# Shaping a minibinder against a Halobacillus methyltransferase

The target, a Halobacillus methyltransferase or possibly one domain of it: MCPVTPHESLNNEKIVNLYYFLLTNIYLRKLSESMFHETSLLEATAKKRGFHLNYYKKTVHPRNPIQILILVQKSD

The starting minibinder, 84 residues long: SDRSRALDALRFLANELASNKDEMRRYRRKIGGIPDPELARLLRELIEARRRGDDEAVERIAEEIARRISISEVVVILYDLMTD

Co-folded model of the target and the binder:
């Protein structure tokens, strides 16, 4: 068995945590902005599973870590 | 492109894990759990190439990994190795 699988095999908690992980590292400039394609795939996966992912970015201070707030909303 | 995103993610992986000497046994153990032994070897070699500053080797190995697995697989590996 492959211990690493595509994101569609991840449970909902891991989907949300991966979403947070990617966004945080993109805004910290450790991952390139092209990786927003991957966060879009996670948003699409969430929608297929009956919930919506969104986020807000807040820059707390020029020298402080970026704050990402994840919004999870169950679909109608 | 998928290949370009995979390369970016693998460079990030190399940079982050190469700087973490105190966690070397931990991520090697996690990599050892990968059932694809060639992928496991390439990942170990990627990190070691970065640790010795061999930029040419980092690019070559990252390209080889990117030919073997998709960006989505790279992303999951990256998450698994960097978080617990």
């Amino acid at each position: 068995m492959c211990p690493v699988t595509p994101h569609e095999s991840l449970n909902n908690e891991k989907i949300v945590n991966l979403y947070y992980f990617l966004l945080t590292n993109i805004y910290l400039r450790k991952l390139s902005e092209s990786m927003f394609h991957e966060t879009s795939l996670l948003e699409a996966t969430a929608k297929k599973r009956g919930f919506h992912l969104n986020y807000y970015k807040k820059t707390v201070h020029p020298r402080n870590p970026i704050q990402i707030l994840i919004l999870v909303q169950k679909s109608d | 492109s998928d290949r370009s995103r995979a390369l970016d993610a693998l460079r990030f992986l190399a940079n982050e894990l190469a700087s973490n000497k105190d966690e070397m046994r931990r991520y090697r153990r996690k990599i050892g759990g990968i059932p694809d032994p060639e992928l496991a070897r390439l990942l170990r070699e990627l990190i070691e190439a970065r640790r010795r500053g061999d930029d040419e080797a980092v690019e070559r190995i990252a390209e080889e990994i990117a030919r073997r697995i998709s960006i989505s697989e790279v992303v999951v590996i990256l998450y698994d190795l960097m978080t617990d």

The site combines hydrophobic side chains on the target's helices, including Leu18, Phe21, Leu22 and Met35, with the acidic Glu38 and a loop running from Lys30 to Ser32. The binder's helix 1 lies along that loop, while its helix 5 reaches across the target's Pro6, Phe21 and Glu38.

All structures and binding effects described here are computed predictions, and none has been measured. Each variant is built from the best design so far, called the reference, and compared with it.

## The two contact helices

Problem: What does an aromatic ring do in helix 5, with p.Glu73Phe?

Solution: The variant ranks about the same, so the reference stays. Glu73 has no steady target contact, whereas Phe73 rests against the target's Pro6. That added touch appears to be worth little.

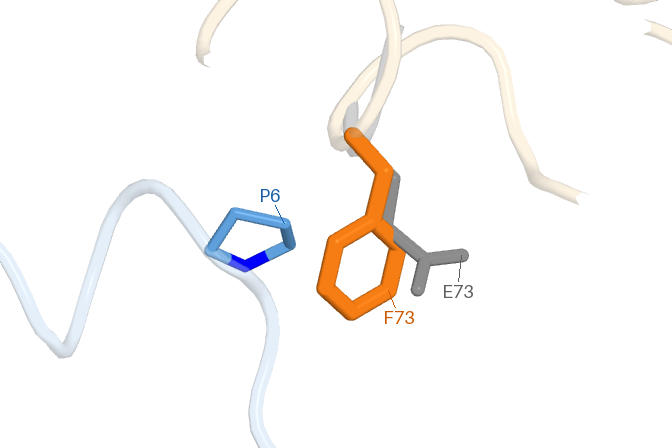
The p.Glu73Phe swap, with the old side chain in gray, the new one in orange and the target's Pro6 in blue. Here and below, any dashes link polar atoms that lie close in one sampled model; a bond that most other predictions lack is treated as absent in the text.

Problem: How do two larger side chains, p.Ala9Met and p.Val75Tyr, fare together?

Solution: The pair is predicted to destabilize the complex and is dropped. In helix 1, Met9 packs against the target's Leu31 and Met35, which Ala9 only grazes. In helix 5, Tyr75 trades the target's Leu18 for Met35 and hydrogen-bonds to Glu38. Among other shifts, the binder's Ile71 loses its contact with Met35. Crowding there is plausible, though neither swap is tested alone.

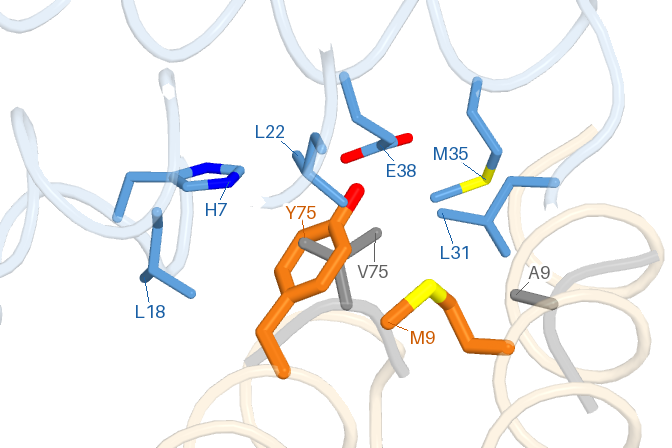
The p.Ala9Met and p.Val75Tyr swaps among target residues including Leu18, Leu31, Met35 and Glu38.

Problem: What happens when p.Asp8Glu lengthens an acid in helix 1?

Solution: This variant ranks better and becomes the reference. Asp8 hydrogen-bonds to the target's Ser32. Glu8 keeps that bond, packs against the serine, and also bonds to its backbone and to Ser34. With the charge unchanged, the extra reach probably explains the gain, although a salt bridge also appears between the binder's Asp80 and the target's Lys14.

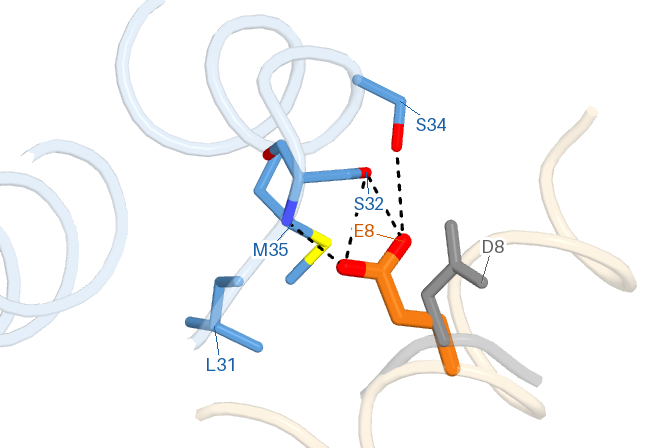
The p.Asp8Glu swap beside the target's Leu31, Ser32, Ser34 and Met35.

Problem: What comes of pairing p.Val76Ile with p.Tyr79His in helix 5?

Solution: Together they are predicted to stabilize the complex, and both are carried forward. In the reference, Val76 touches only the target's Leu10, while Ile76 also reaches Pro6 and His7. The smaller His79 ring retains the target's Asn17, Leu18 and Phe21 but leaves Lys14, whose salt bridge to the binder also goes. A closer fit may be responsible, but the credit cannot be divided.

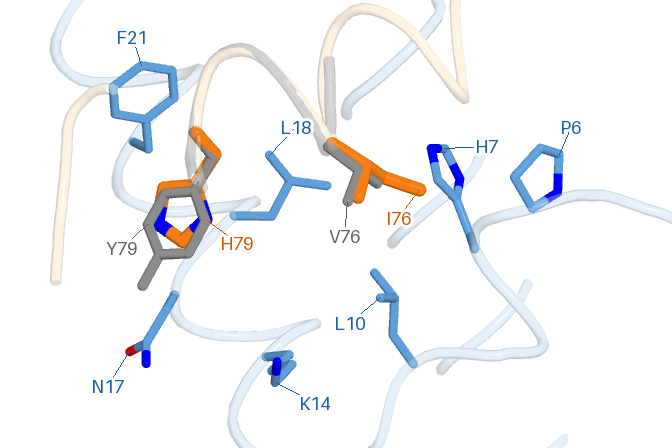
The p.Val76Ile and p.Tyr79His swaps with the target's Pro6, His7, Leu10, Lys14, Asn17, Leu18 and Phe21.

## The binder's tail, helix 1 and the target's Pro6

Problem: Does a positive charge in the binder's tail, p.Thr83Arg, matter?

Solution: The ranking hardly moves, and threonine stays. Thr83 leans on the target's Phe21, while Arg83 finds no lasting partner, which suggests that this contact is dispensable.

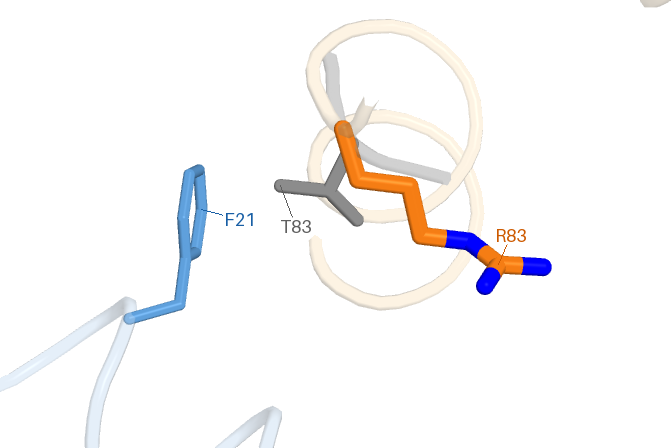
The p.Thr83Arg swap near the target's Phe21.

Problem: What if p.Phe12Thr puts a small polar residue in helix 1?

Solution: It ranks worse and is set aside. Phe12 lies across the target's Asn25, Lys30 and Leu31. Thr12 keeps Leu31 and hydrogen-bonds to the Lys30 backbone, but loses Asn25. The binder's Glu8 also gives up packing and its bond to the target's Ser32 backbone. The new hydrogen bond apparently cannot replace the ring's broad surface.

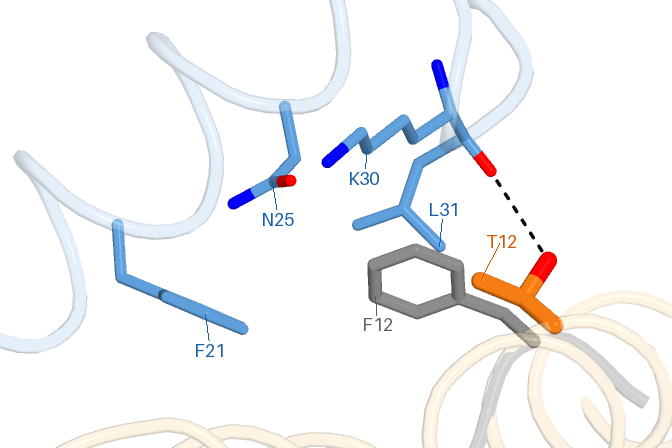
The p.Phe12Thr swap with the target's Phe21, Asn25, Lys30 and Leu31.

Problem: How does a charge reversal in helix 5, p.Glu73Arg, play out?

Solution: Predicted stability is about the same, so the swap is not kept. In the current reference, Glu73 does rest on the target's Pro6, which Arg73 merely brushes. The sign of the charge seems unimportant here.

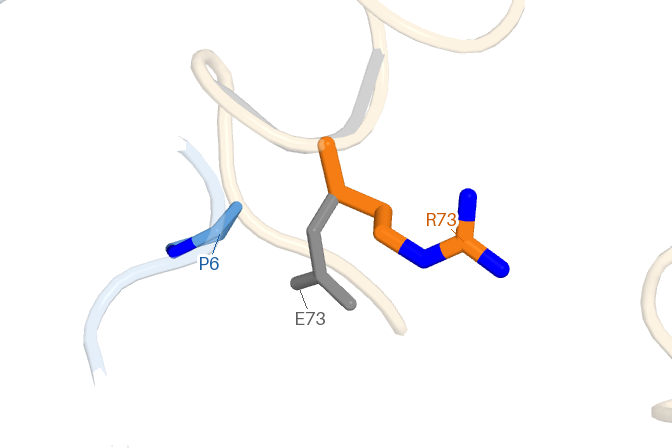
The p.Glu73Arg swap beside the target's Pro6.

Problem: What about a flexible, uncharged side chain there, with p.Glu73Met?

Solution: The variant ranks level with the reference, which stays. Methionine meets the target's Pro6 just as glutamate does, with no evident reward for being more hydrophobic.

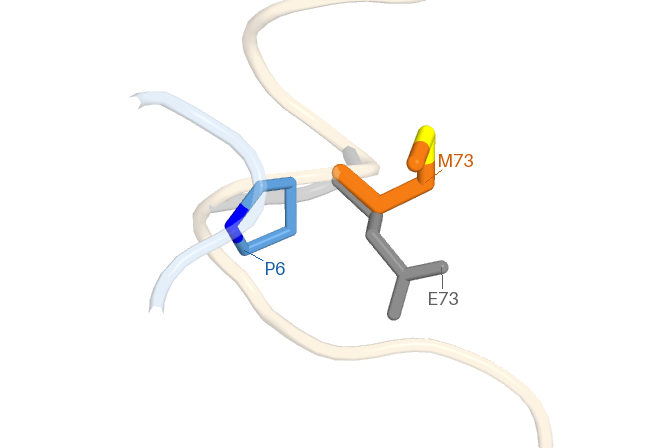
The p.Glu73Met swap next to the target's Pro6.

Problem: What follows when p.Arg5Gln removes a charge from helix 1?

Solution: Little changes in the ranking, and arginine remains. Arg5 runs along the target's Ser34, Met35 and His37. The shorter Gln5 touches only Ser34 but hydrogen-bonds to its backbone, perhaps offsetting the lost packing.

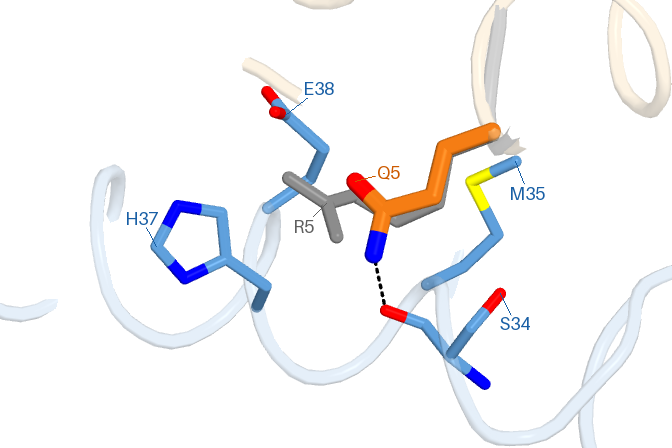
The p.Arg5Gln swap with the target's Ser34, Met35, His37 and Glu38.

Problem: Does a branched side chain in helix 5, p.Glu73Ile, make a difference?

Solution: It ranks about the same and is not adopted. Like Glu73, Ile73 sits against the target's Pro6. Aromatic, charged, flexible and branched residues all fare alike, so this position seems to ask little of its side chain.

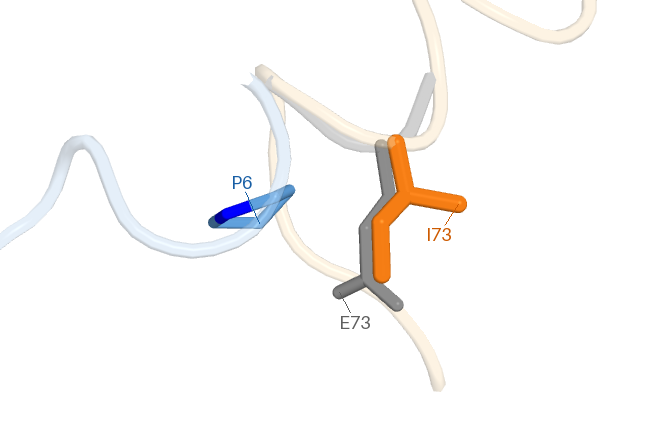
The p.Glu73Ile swap alongside the target's Pro6.

## The target's Lys30–Ser32 loop and Phe21

Problem: How does helix 1 respond to p.Glu8Asp combined with p.Phe12Met?

Solution: The combination is predicted to destabilize the complex and is discarded. Asp8 still hydrogen-bonds to the target's Ser32, but loses the backbone bond and the packing against Ser32 and Met35. Met12 touches the same target residues as phenylalanine. Undoing the earlier gain at binder position 8 probably contributes, while methionine's own effect is unresolved.

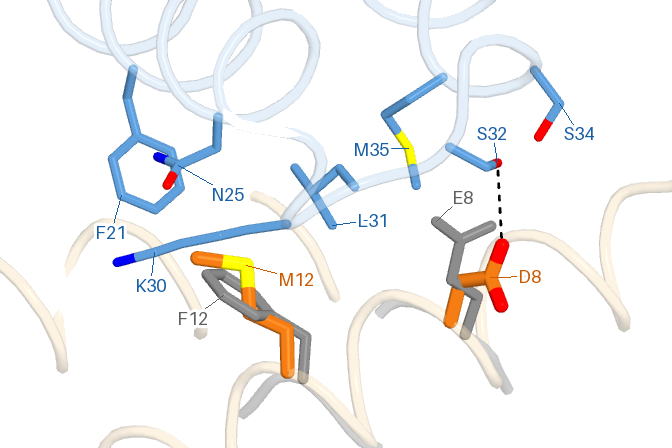
The p.Glu8Asp and p.Phe12Met swaps with target residues including Asn25, Lys30, Leu31, Ser32 and Met35.

Problem: What does a polar ring do in helix 1, with p.Phe12His?

Solution: The variant ranks worse, so Phe12 stays. His12 still lies against the target's Lys30 and Leu31, but its packing with Asn25 becomes a hydrogen bond. As with threonine, the result suggests that this patch prefers broad nonpolar cover to a polar partner.

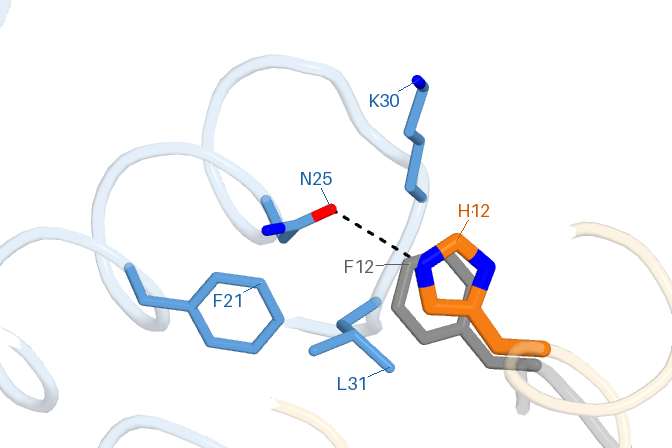
The p.Phe12His swap among the target's Phe21, Asn25, Lys30 and Leu31.

Problem: How does p.Met82Tyr fare at the end of helix 5?

Solution: It is predicted to destabilize the complex, and methionine is retained. Both side chains contact the target's Phe21. The binder's Thr83 loses its touch on that ring, but the same loss was harmless earlier, so the contacts do not explain this result.

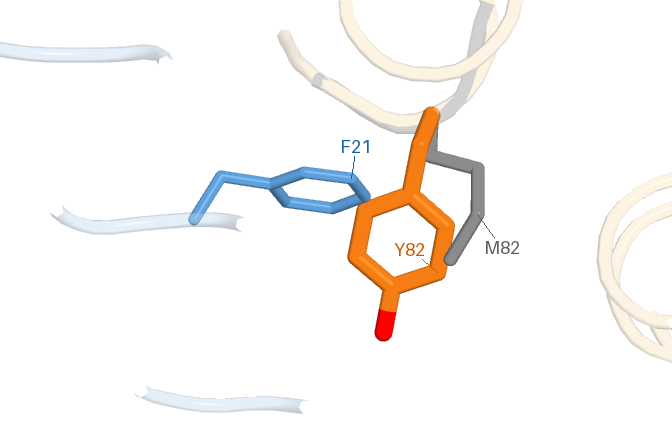
The p.Met82Tyr swap beside the target's Phe21.

## Helix 5 and the surrounding helices

Problem: What happens with p.Glu8Asp in helix 1 and p.Ile71Glu in helix 5?

Solution: This variant ranks far worse and is rejected. In the reference, Glu8 engages the target's Ser32 and Met35, and Ile71 lies against Met35 and Glu38. The variant cannot be placed reliably on the target, so its contacts are unknown. Repulsion between the new Glu71 and the target's Glu38 is a reasonable guess, since other designs with Asp8 still dock, but that swap is never tested alone.

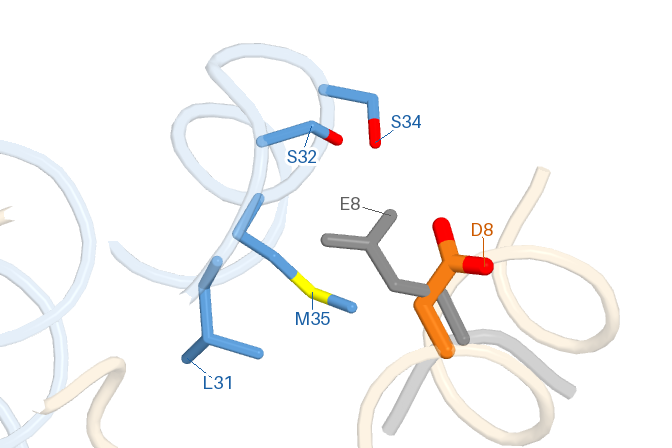
The p.Glu8Asp swap, overlaid on the reference's pose, with the target's Leu31, Ser32, Ser34 and Met35.

Problem: Does shortening an acid in helix 3, p.Glu48Asp, have an effect?

Solution: The ranking is essentially unchanged, and the reference stands. Neither Glu48 nor Asp48 makes steady contact with the target, as fits a conservative swap away from the interface.

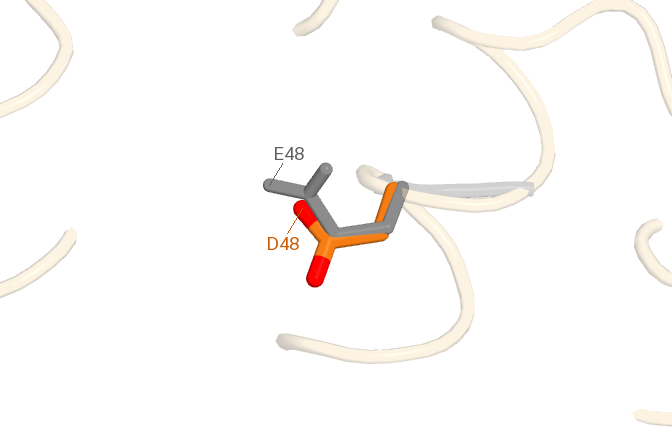
The p.Glu48Asp swap, with no target residue close enough to draw.

Problem: What if p.Ile76Glu places an acid in helix 5?

Solution: The two designs rank about equally, and Ile76 stays. Glu76 keeps the target's His7 and Leu10, loses Pro6 and adds a hydrogen bond to His7. Nearby contacts also lapse, including the bond from the binder's Ser72 to the target's Glu38. The new polar interaction may compensate for these losses.

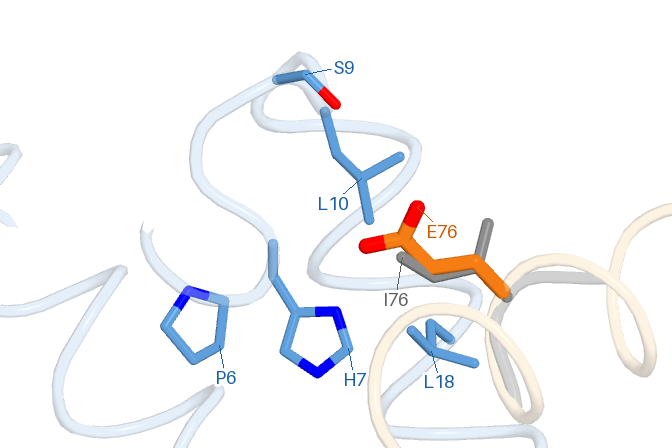
The p.Ile76Glu swap with the target's Pro6, His7, Ser9, Leu10 and Leu18.

Problem: What comes of trimming a helix 5 side chain with p.Ile71Ala?

Solution: The swap is predicted to stabilize the complex and joins the reference. Ile71 presses against the target's Met35 and Glu38, whereas Ala71 scarcely reaches Glu38. The binder's Thr83 also leaves the target's Phe21. Lost contacts alone do not explain a gain. Alanine may relieve crowding beside Glu38, or help through its strong tendency to form helices.

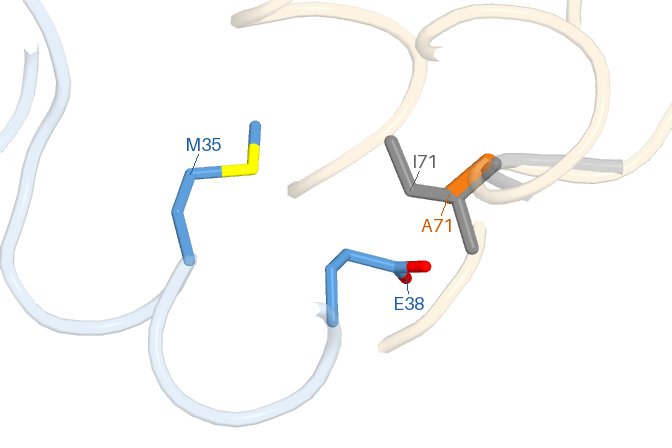
The p.Ile71Ala swap near the target's Met35 and Glu38.

## The whole interface

The best design overall: SDRSRALEALRFLANELASNKDEMRRYRRKIGGIPDPELARLLRELIEARRRGDDEAVERIAEEIARRISASEVVIILHDLMTD

It carries p.Asp8Glu, p.Ile71Ala, p.Val76Ile and p.Tyr79His. It ranks far better than the starting design, and its interface is predicted with confidence.

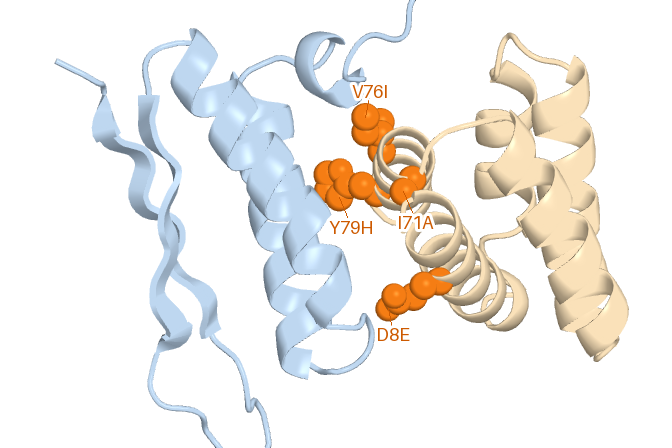
The final complex, with the target in pale blue, the binder in pale orange and the side chains that differ from the start as orange spheres.

Along the target's Lys30–Ser32 loop, the predictions favor reach and nonpolar cover. Binder position 8 does better with glutamate, long enough to bond to the Ser32 backbone, than with aspartate. Position 12 does better with phenylalanine than with threonine or histidine, even though both form new hydrogen bonds.

On helix 5, the favored design sets Val75 against the target's Leu22 and gathers Leu78, His79 and Met82 around the target's Phe21. Ile76 and His79 are favored as a pair, although position 76 accepts glutamate about as well. Position 71, beside the target's Glu38, does best with a small, neutral alanine. Binder positions 5, 48, 73 and 83 tolerate the swaps tried.

The predictions argue against small or polar replacements for the binder's Phe12, tyrosine at 82, and the bulky combination of Met9 and Tyr75. They argue most strongly against pairing Asp8 with an acid at 71.